# Nanobody mutations at a site on a TIGR03067 domain protein

A lone lysine stands out among the uncharged side chains of the site examined here, on a TIGR03067 domain-containing protein from Cytophagales. The binder is a nanobody (VHH). All structures and outcomes below are computed predictions that have not been checked by experiment.

Target sequence: MQNILFTILFLYAMSAATSSTAQTFDGVWIPVKQELNGQPLPADSQSKLIIQGGTYTFETSYATDRGDSTYGDGKMDIYSRDGANKGKHFKAIYKMVDDQLIVCYNLAGDRYPENFETQGNALFFLCVFQRQR

Starting nanobody: QVQLQESGGGLVQAGGSLRLSCAASERIENLFAVGWFRQAPGREREFLAQIVVRIGSAYYAESVKDRTTISRDNAKNTVYLEMNNLNADDTGIYFCAAGKGFLARKPEDFDYWGQGTQVTVSS

Backbone model:
């Protein structure tokens, strides 16, 4: 009885500690490649993505988008709360390649992309980010 | 505040062509997309076409893609809609719309709307 209860509490603690070591993308990210439905979509020179904990800000010379993001296991969910995309939910997949963060967004928000190809999907947006500094 | 003004509506013959213009009050490069919708009597607004203004990439509703062209002229802050082989079902009010956010091709994804221009197709 005593050992079983102690074991359960230990597993909860380990679970919490494991979660605290999850990958984090906090920082400022500069888009170096963007693509929508298989076509290049150049970022303007002022574009940046700021990730801080569970929040994000995406800035361009013409718009700002702020909200909450969650990510893990190669999947990301973006909930815009303020700015150009207010009220929209995007589902995305991501990977790291050579210190670049590659994100493929489904701007319809109805399912995660299955791969990083956007051609043939009118609302699939690919962005390759490089960390600033 | 972006203001949009449609022009080029009116009466056209069946089998003819529609050529509409949408003039914007500011540089269209400050927008993400400009699109065209129409509303036939008694029906909901129907997406026709949109253009991602910075790259000129165009997307069309399946029902009209074979006879429709959307284009832009950044120097004139204007987006154009051309549609050929008109029929009576093309009668309605045509709206220009614009947004600063990502594309979703739904009316609620567009932040700015023109007042609309009537197109009537005679048989």
């Amino acid at each position: 009885m005593q050992n079983i209860l102690f074991t359960i509490l230990f597993l909860y603690a380990m679970s919490a500690a494991t979660s605290s070591t999850a990958q984090t993308f906090d920082g400022v990210w500069i888009p170096v490649k963007q693509e929508l439905n298989g076509q290049p979509l150049p970022a303007d020179s002022q574009s940046k993505l700021i990730i801080q904990g569970g929040t994000y800000t995406f800035e361009t010379s013409y718009a700002t988008d702020r909200g909450d993001s969650t990510y893990g296991d190669g999947k990301m969910d973006i909930y815009s709360r303020d700015g150009a995309n207010k009220g929209k939910h995007f589902k995305a997949i991501y990977k790291m390649v050579d210190d670049q963060l590659i994100v493929c967004y489904n701007l319809a928000g109805d399912r995660y992309p299955e791969n990083f190809e956007t051609q043939g999907n009118a609302l699939f947006f690919l962005c390759v980010f490089q960390r600033q500094r | 505040q972006v203001q949009l003004q449609e022009s080029g509506g009116g009466l056209v013959q069946a089998g003819g062509s529609l050529r509409l213009s949408c003039a914007a009050s500011e540089r269209i490069e400050n927008l993400f997309a400009v699109g065209w919708f129409r509303q036939a009597p008694g029906r909901e607004r129907e997406f026709l076409a949109q253009i991602v203004v910075r790259i000129g990439s165009a997307y069309y509703a399946e029902s009209v893609k074979d006879r429709t062209t959307i284009s832009r002229d950044n120097a004139k802050n204007t987006v154009y809609l051309e549609m050929n082989n008109l029929n009576a079902d093309d009668t309605g009010i045509y709206f220009c719309a614009a947004g600063k956010g990502f594309l979703a091709r739904k009316p609620e994804d567009f932040d700015y709307w023109g007042q609309g221009t009537q197109v009537t197709v005679s048989s």

Residues are numbered sequentially along each chain, not by an antibody scheme. Each trial is compared with the reference, the best design so far.

## Trial 1: F32→W

Incorporating F32→W is predicted to boost affinity. The starting nanobody has no reliable placement on the target, whereas the variant docks with W32, in CDR1, against target L41 and F125. The larger indole ring plausibly covers this hydrophobic patch better than a phenyl ring. The variant becomes the reference.

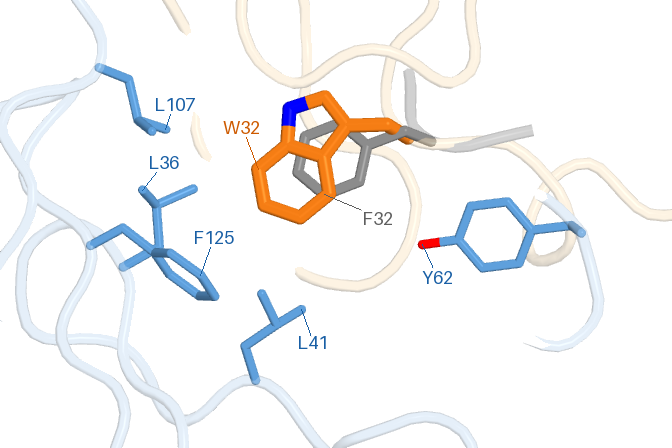
F32→W is shown with target L36, L41 and F125, with the old side chain gray, the new one orange and target residues blue. In every panel, a dashed line is a polar contact in that particular model; only those that persist from model to model count as bonds in the text.

## Trial 2: W32→Y

In silico, W32→Y should sharply lower affinity for the target. The packing against target L41 and F125 gives way to an uncertain binding mode. Since phenylalanine also fares poorly here, the patch seems to need the size or shape of tryptophan. W32 stays.

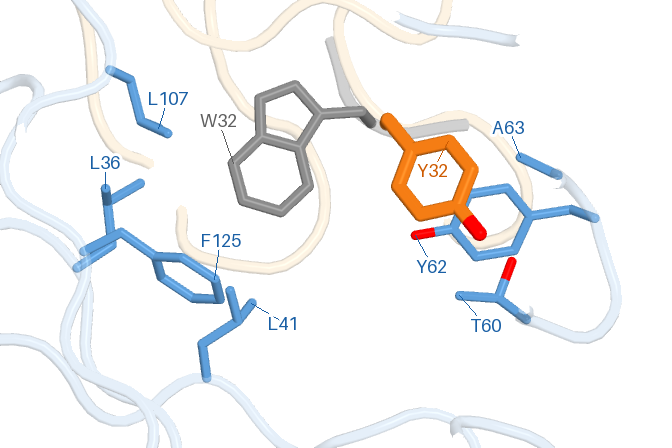
W32→Y is overlaid on the reference pose near target L36, L41 and F125.

## Trial 3: G101→L

According to the model, G101→L appears to compromise binding severely. G101, in CDR3, only grazes target A84 and N85, and the leucine variant cannot be placed reliably. A branched, nonpolar side chain may be a poor match for the polar groups of this target loop. The reference is unchanged.

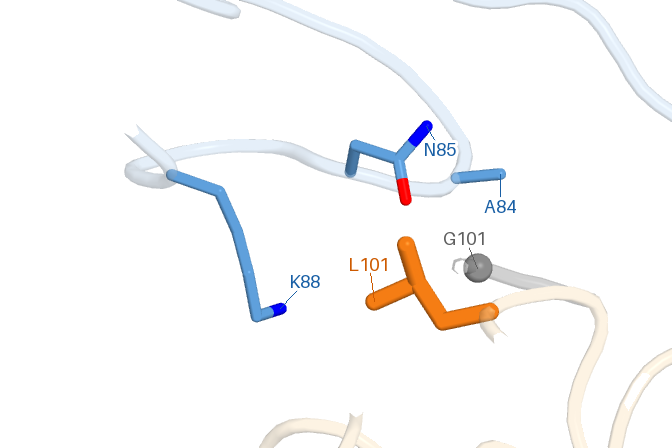
G101→L is overlaid on the reference pose beside target A84, N85 and K88.

## Trial 4: I28→T and L103→N

Incorporating I28→T and L103→N is expected to boost affinity. CDR1 position 28 makes no lasting target contact with either side chain. In CDR3, L103 has a backbone hydrogen bond to target K88 and rests on target L123, while N103 only brushes both.

Nearby, binder F102 and D109 gain backbone hydrogen bonds to target K88, although F102 stops packing against target N85 and D109 loses its salt bridge to K88. This mixed exchange does not clearly explain the gain, and neither mutation is isolated. Both carry forward.

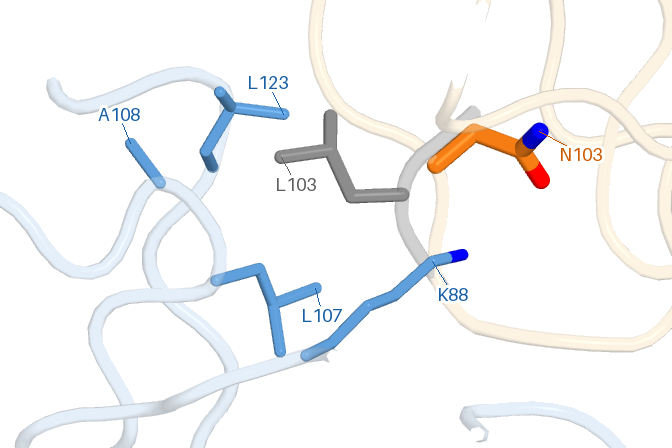
L103→N is shown with target K88, L107, A108 and L123.

## Trial 5: K100→H

In silico, K100→H should raise affinity for the target. The CDR3 lysine only skims target Y62, A63 and A84, whereas histidine settles against Y62 and A63. A compact ring probably fits this surface better than a flexible, charged chain.

Binder N30 gains a hydrogen bond to target Y62, F102 regains its packing with target N85, and N103 takes over from F102 in backbone bonding to target K88. Binder S57 loses a hydrogen bond to target Q39, and Y59 loses its packing with target A122. H100 joins the reference.

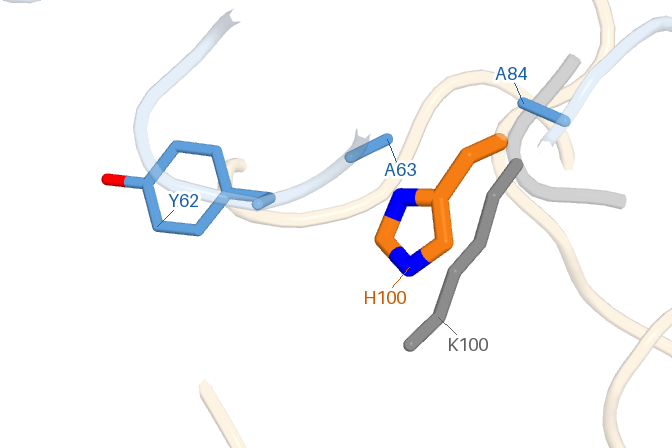
K100→H is shown with target Y62, A63 and A84.

## Trial 6: V52→T

As modelled, V52→T appears to compromise binding. Both side chains at this CDR2 position lie against target L36, but binder N103 loses its packing with target L123. A hydroxyl may be less welcome than a methyl beside leucine, at least in this background. The reference keeps V52.

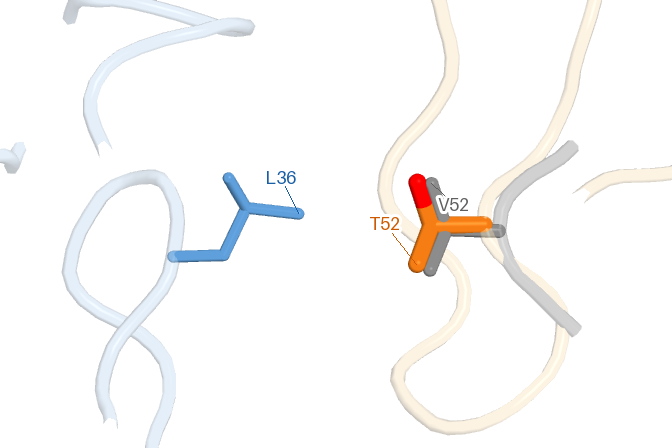
V52→T is shown beside target L36.

## Trial 7: N30→Y, G101→S, F102→H and N103→G

Incorporating N30→Y, G101→S, F102→H and N103→G is predicted to reduce affinity greatly. In the reference, binder N30 hydrogen-bonds to target Y62, and G101 lies by target A84 and N85. Binder F102 nestles among target N85, F90, L107 and F125, while N103 hydrogen-bonds to target K88 and L107.

The variant has no dependable pose. Placing a more polar ring in the hydrophobic cluster is one possible cause, but the mutations cannot be separated. None is kept.

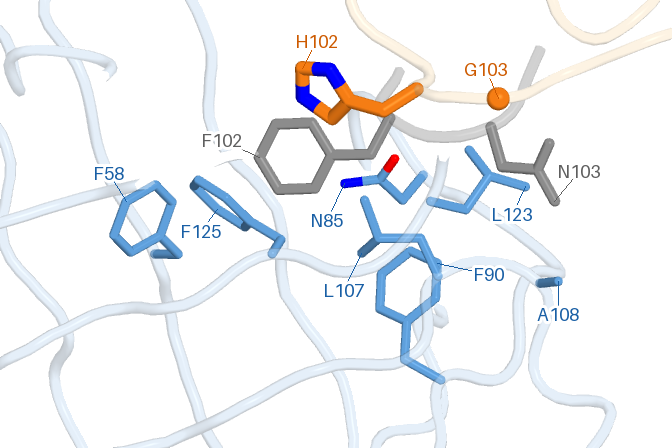
F102→H and N103→G are overlaid on the reference pose near target N85, F90, L107 and F125.

## Trial 8: N103→W

In silico, N103→W should lower affinity substantially. Tryptophan retains the backbone hydrogen bond to target K88 and the packing with target L107 and L123, and binder Y59 gains contact with L123. However, the hydrogen bond to the backbone of target L107 disappears. That loss, perhaps together with the added bulk, suggests that a small amide suits this spot better than a large ring. N103 stays.

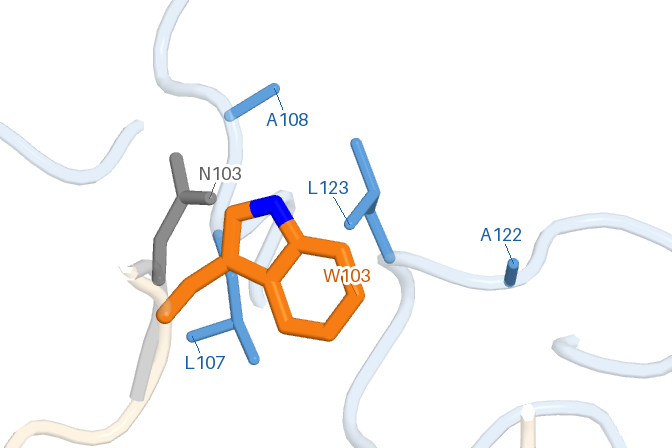
N103→W is shown with target L107, A108, A122 and L123.

## Trial 9: E29→S and I55→V

In the predictions, combining E29→S and I55→V appears to be roughly neutral. CDR1 position 29 has no persistent target contact before or after. In CDR2, V55 keeps the isoleucine's contacts with target L36 and L41 and adds Q39. Binder S57 gains hydrogen bonds to target N37 and the backbone of A122, while binder N103 loses its packing with target L123. These changes may offset one another, and the reference stands.

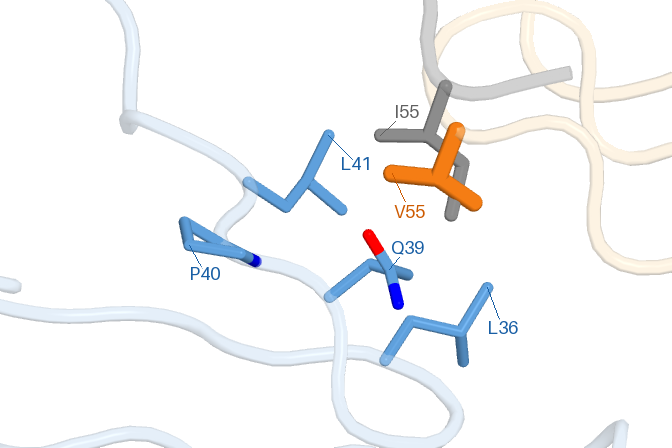
I55→V is shown with target L36, Q39, P40 and L41.

## Trial 10: N30→R, L31→F, V52→T and I55→V

Incorporating N30→R, L31→F, V52→T and I55→V is expected to boost affinity. In CDR1, R30 still leans on target Y62 but lacks the asparagine's hydrogen bond, and position 31 remains without stable contact. T52 stays against target L36, and V55 again adds target Q39.

Binder S57 gains the same hydrogen bonds as in trial 9, and Y59 replaces N103 against target L123. Since V52→T is unfavorable alone and I55→V is neutral alongside E29→S, the gain may depend on the CDR1 changes or on the combination. All four mutations enter the reference.

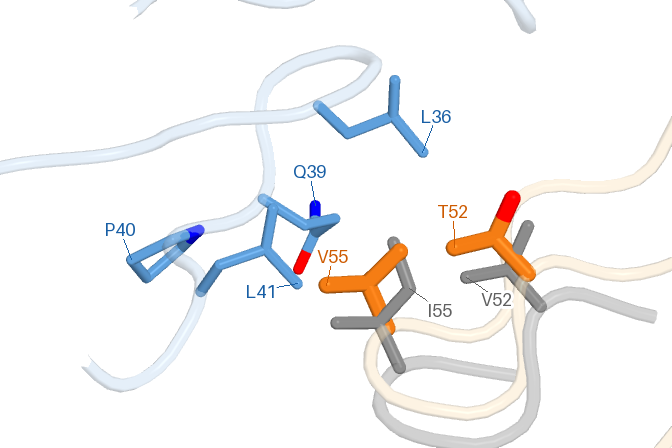
I55→V and V52→T are shown with target L36, Q39, P40 and L41.

## Trial 11: G101→E and D109→Q

In silico, G101→E with D109→Q should lower affinity sharply. In the current reference, CDR3 residue D109 again forms a salt bridge with target K88, which neutral glutamine cannot reproduce. Glutamate also introduces a charge where glycine lightly meets target A84 and N85. Either change could explain why the variant finds no reliable pose, and both are dropped.

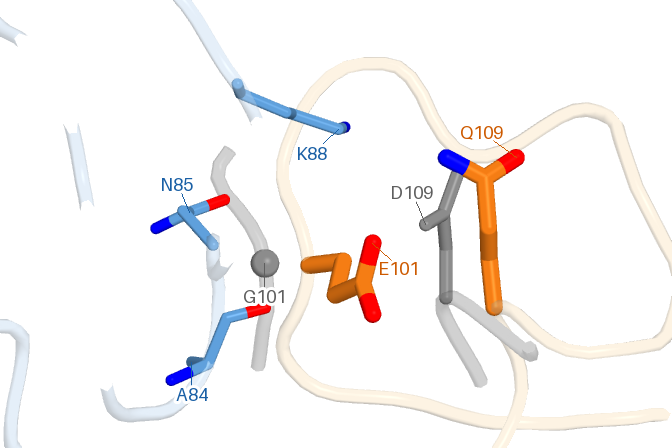
G101→E and D109→Q are shown with target A84, N85 and K88.

## Trial 12: W32→Y, H100→E and D109→Q

According to the model, the combination of W32→Y, H100→E and D109→Q appears to compromise binding severely. It replaces the indole lying on target L36, L41 and F125, the ring against target Y62 and A63, and the charge paired with target K88. No convincing complex emerges. W32→Y is highly damaging alone in trial 2, so the result says little about the other mutations. The reference is retained.

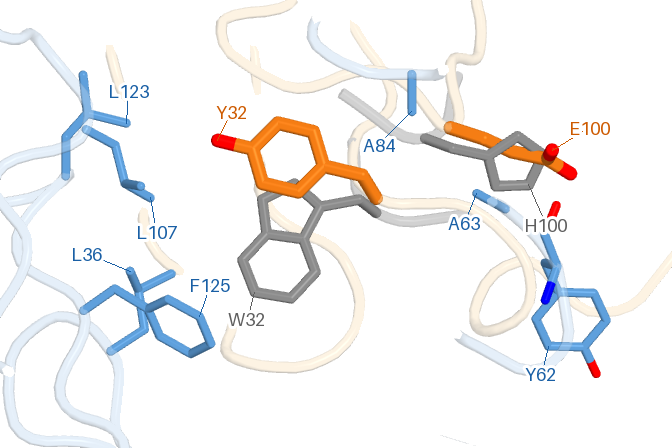
W32→Y and H100→E are overlaid on the reference pose near target L36, Y62, A63 and F125.

## Trial 13: V55→I

Incorporating V55→I is predicted to reduce affinity. Isoleucine contacts target L36, Q39 and L41 just as valine does, but binder S57 loses its hydrogen bond to the backbone of target A122. The extra carbon may shift CDR2 enough to disturb that bond. This reversal isolates a benefit of valine in the present background, and V55 stays.

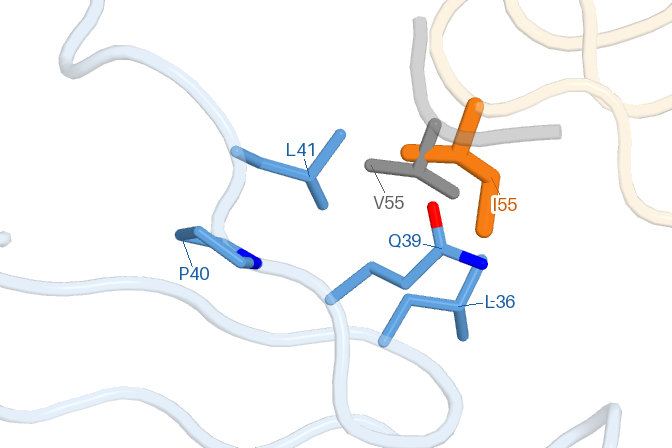
V55→I is shown with target L36, Q39, P40 and L41.

## Trial 14: G101→Y and D109→L

In silico, G101→Y with D109→L should lower affinity greatly. Tyrosine puts a large ring where glycine just reaches target A84 and N85, and leucine removes the charge that pairs with target K88. The variant's placement becomes uncertain, and either mutation could be responsible. Neither carries forward.

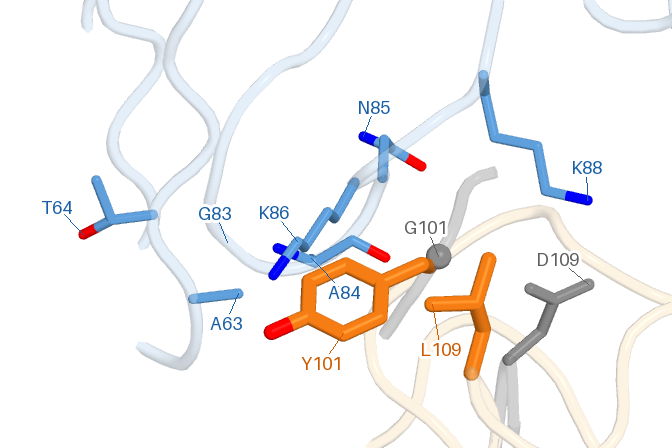
G101→Y and D109→L are overlaid on the reference pose near target A84, N85 and K88.

## Trial 15: G101→N, A104→P and K106→E

As modelled, the CDR3 combination of G101→N, A104→P and K106→E appears to boost binding. Where glycine makes only glancing contact, N101 hydrogen-bonds to the backbone of target A84 and lies against target K88. P104 lightly meets K88, unlike the alanine it replaces, and position 106 has no steady partner in either form. Binder F102 loses its packing with target F125.

Position 101 can therefore accept a side chain, perhaps because a short amide matches the target's backbone as leucine cannot. Proline may also stiffen CDR3, but no mutation can be credited alone. All three are adopted.

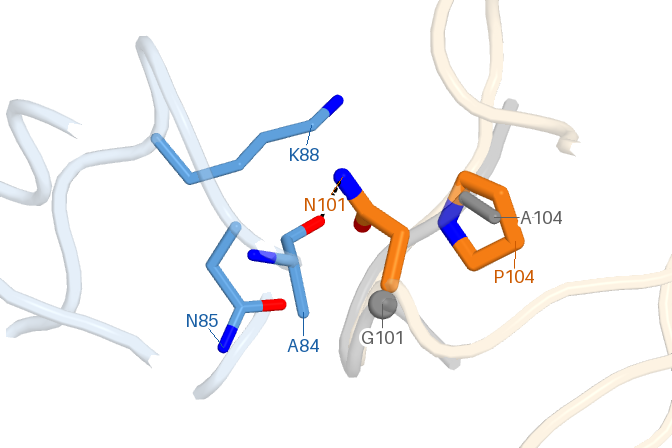
G101→N and A104→P are shown with target A84, N85 and K88.

## Trial 16: R54→L and Y59→R

Incorporating R54→L and Y59→R is expected to reduce affinity. In CDR2, R54 grazes target L41 and P42, whereas L54 grazes only L41. R59 keeps the tyrosine's contact with target L123, which binder N103 now also reaches. Binder S57 loses both its hydrogen bond and its packing with target N37, a plausible cause that cannot be assigned to either mutation. The reference is unchanged.

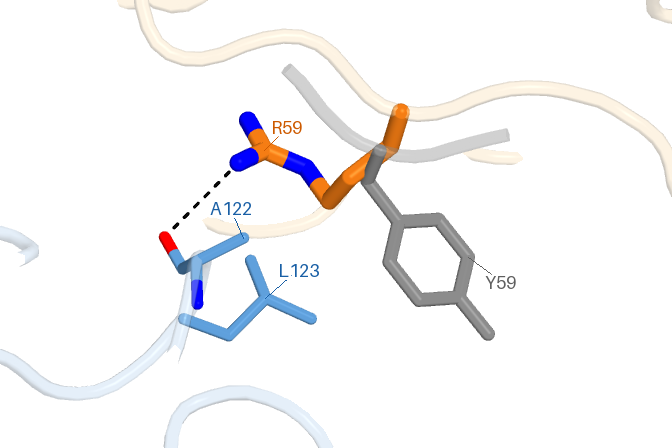
Y59→R is shown with target A122 and L123.

## The final design and what the target favors

The best design is that of trial 15, which has a confidently modelled interface and is predicted to bind far better than the start. It carries I28→T, N30→R, L31→F, F32→W, V52→T, I55→V, K100→H, G101→N, L103→N, A104→P and K106→E.

Final nanobody: QVQLQESGGGLVQAGGSLRLSCAASERTERFWAVGWFRQAPGREREFLAQITVRVGSAYYAESVKDRTTISRDNAKNTVYLEMNNLNADDTGIYFCAAGHNFNPREPEDFDYWGQGTQVTVSS

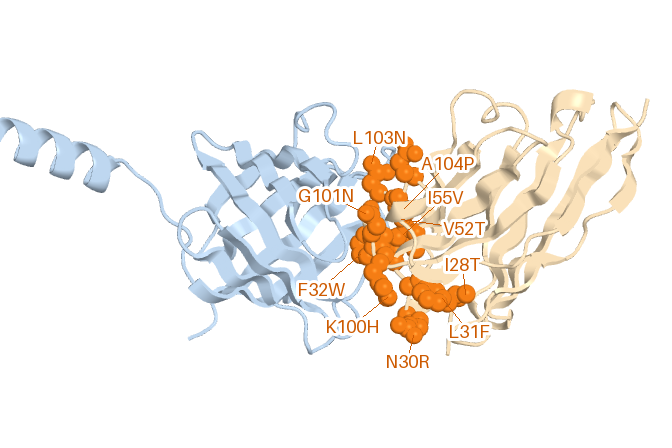
The final complex is shown with the target pale blue, the binder pale orange and side chains that differ from the start as orange spheres.

The predictions favor a binder that covers the target's hydrophobic patches with rings: W32 on target L41 and F125, F102 on target F90 and L107, and H100 on target Y62 and A63. Binder R30 and Y59 add packing against target Y62 and L123, respectively. In CDR2, compact side chains at 52 and 55 meet target L36, while S57 hydrogen-bonds to target N37 and A122.

Around target K88, the predictions favor short polar side chains. Asparagines at binder positions 101 and 103 hydrogen-bond to the target backbone, and D109 supplies a counter-charge, although its contribution is never isolated. The changes to avoid are a smaller ring at 32, leucine at 101, tryptophan at 103 and, in the later background, isoleucine at 55. Replacing F102 or D109 also looks risky, though that evidence comes only from combined mutations.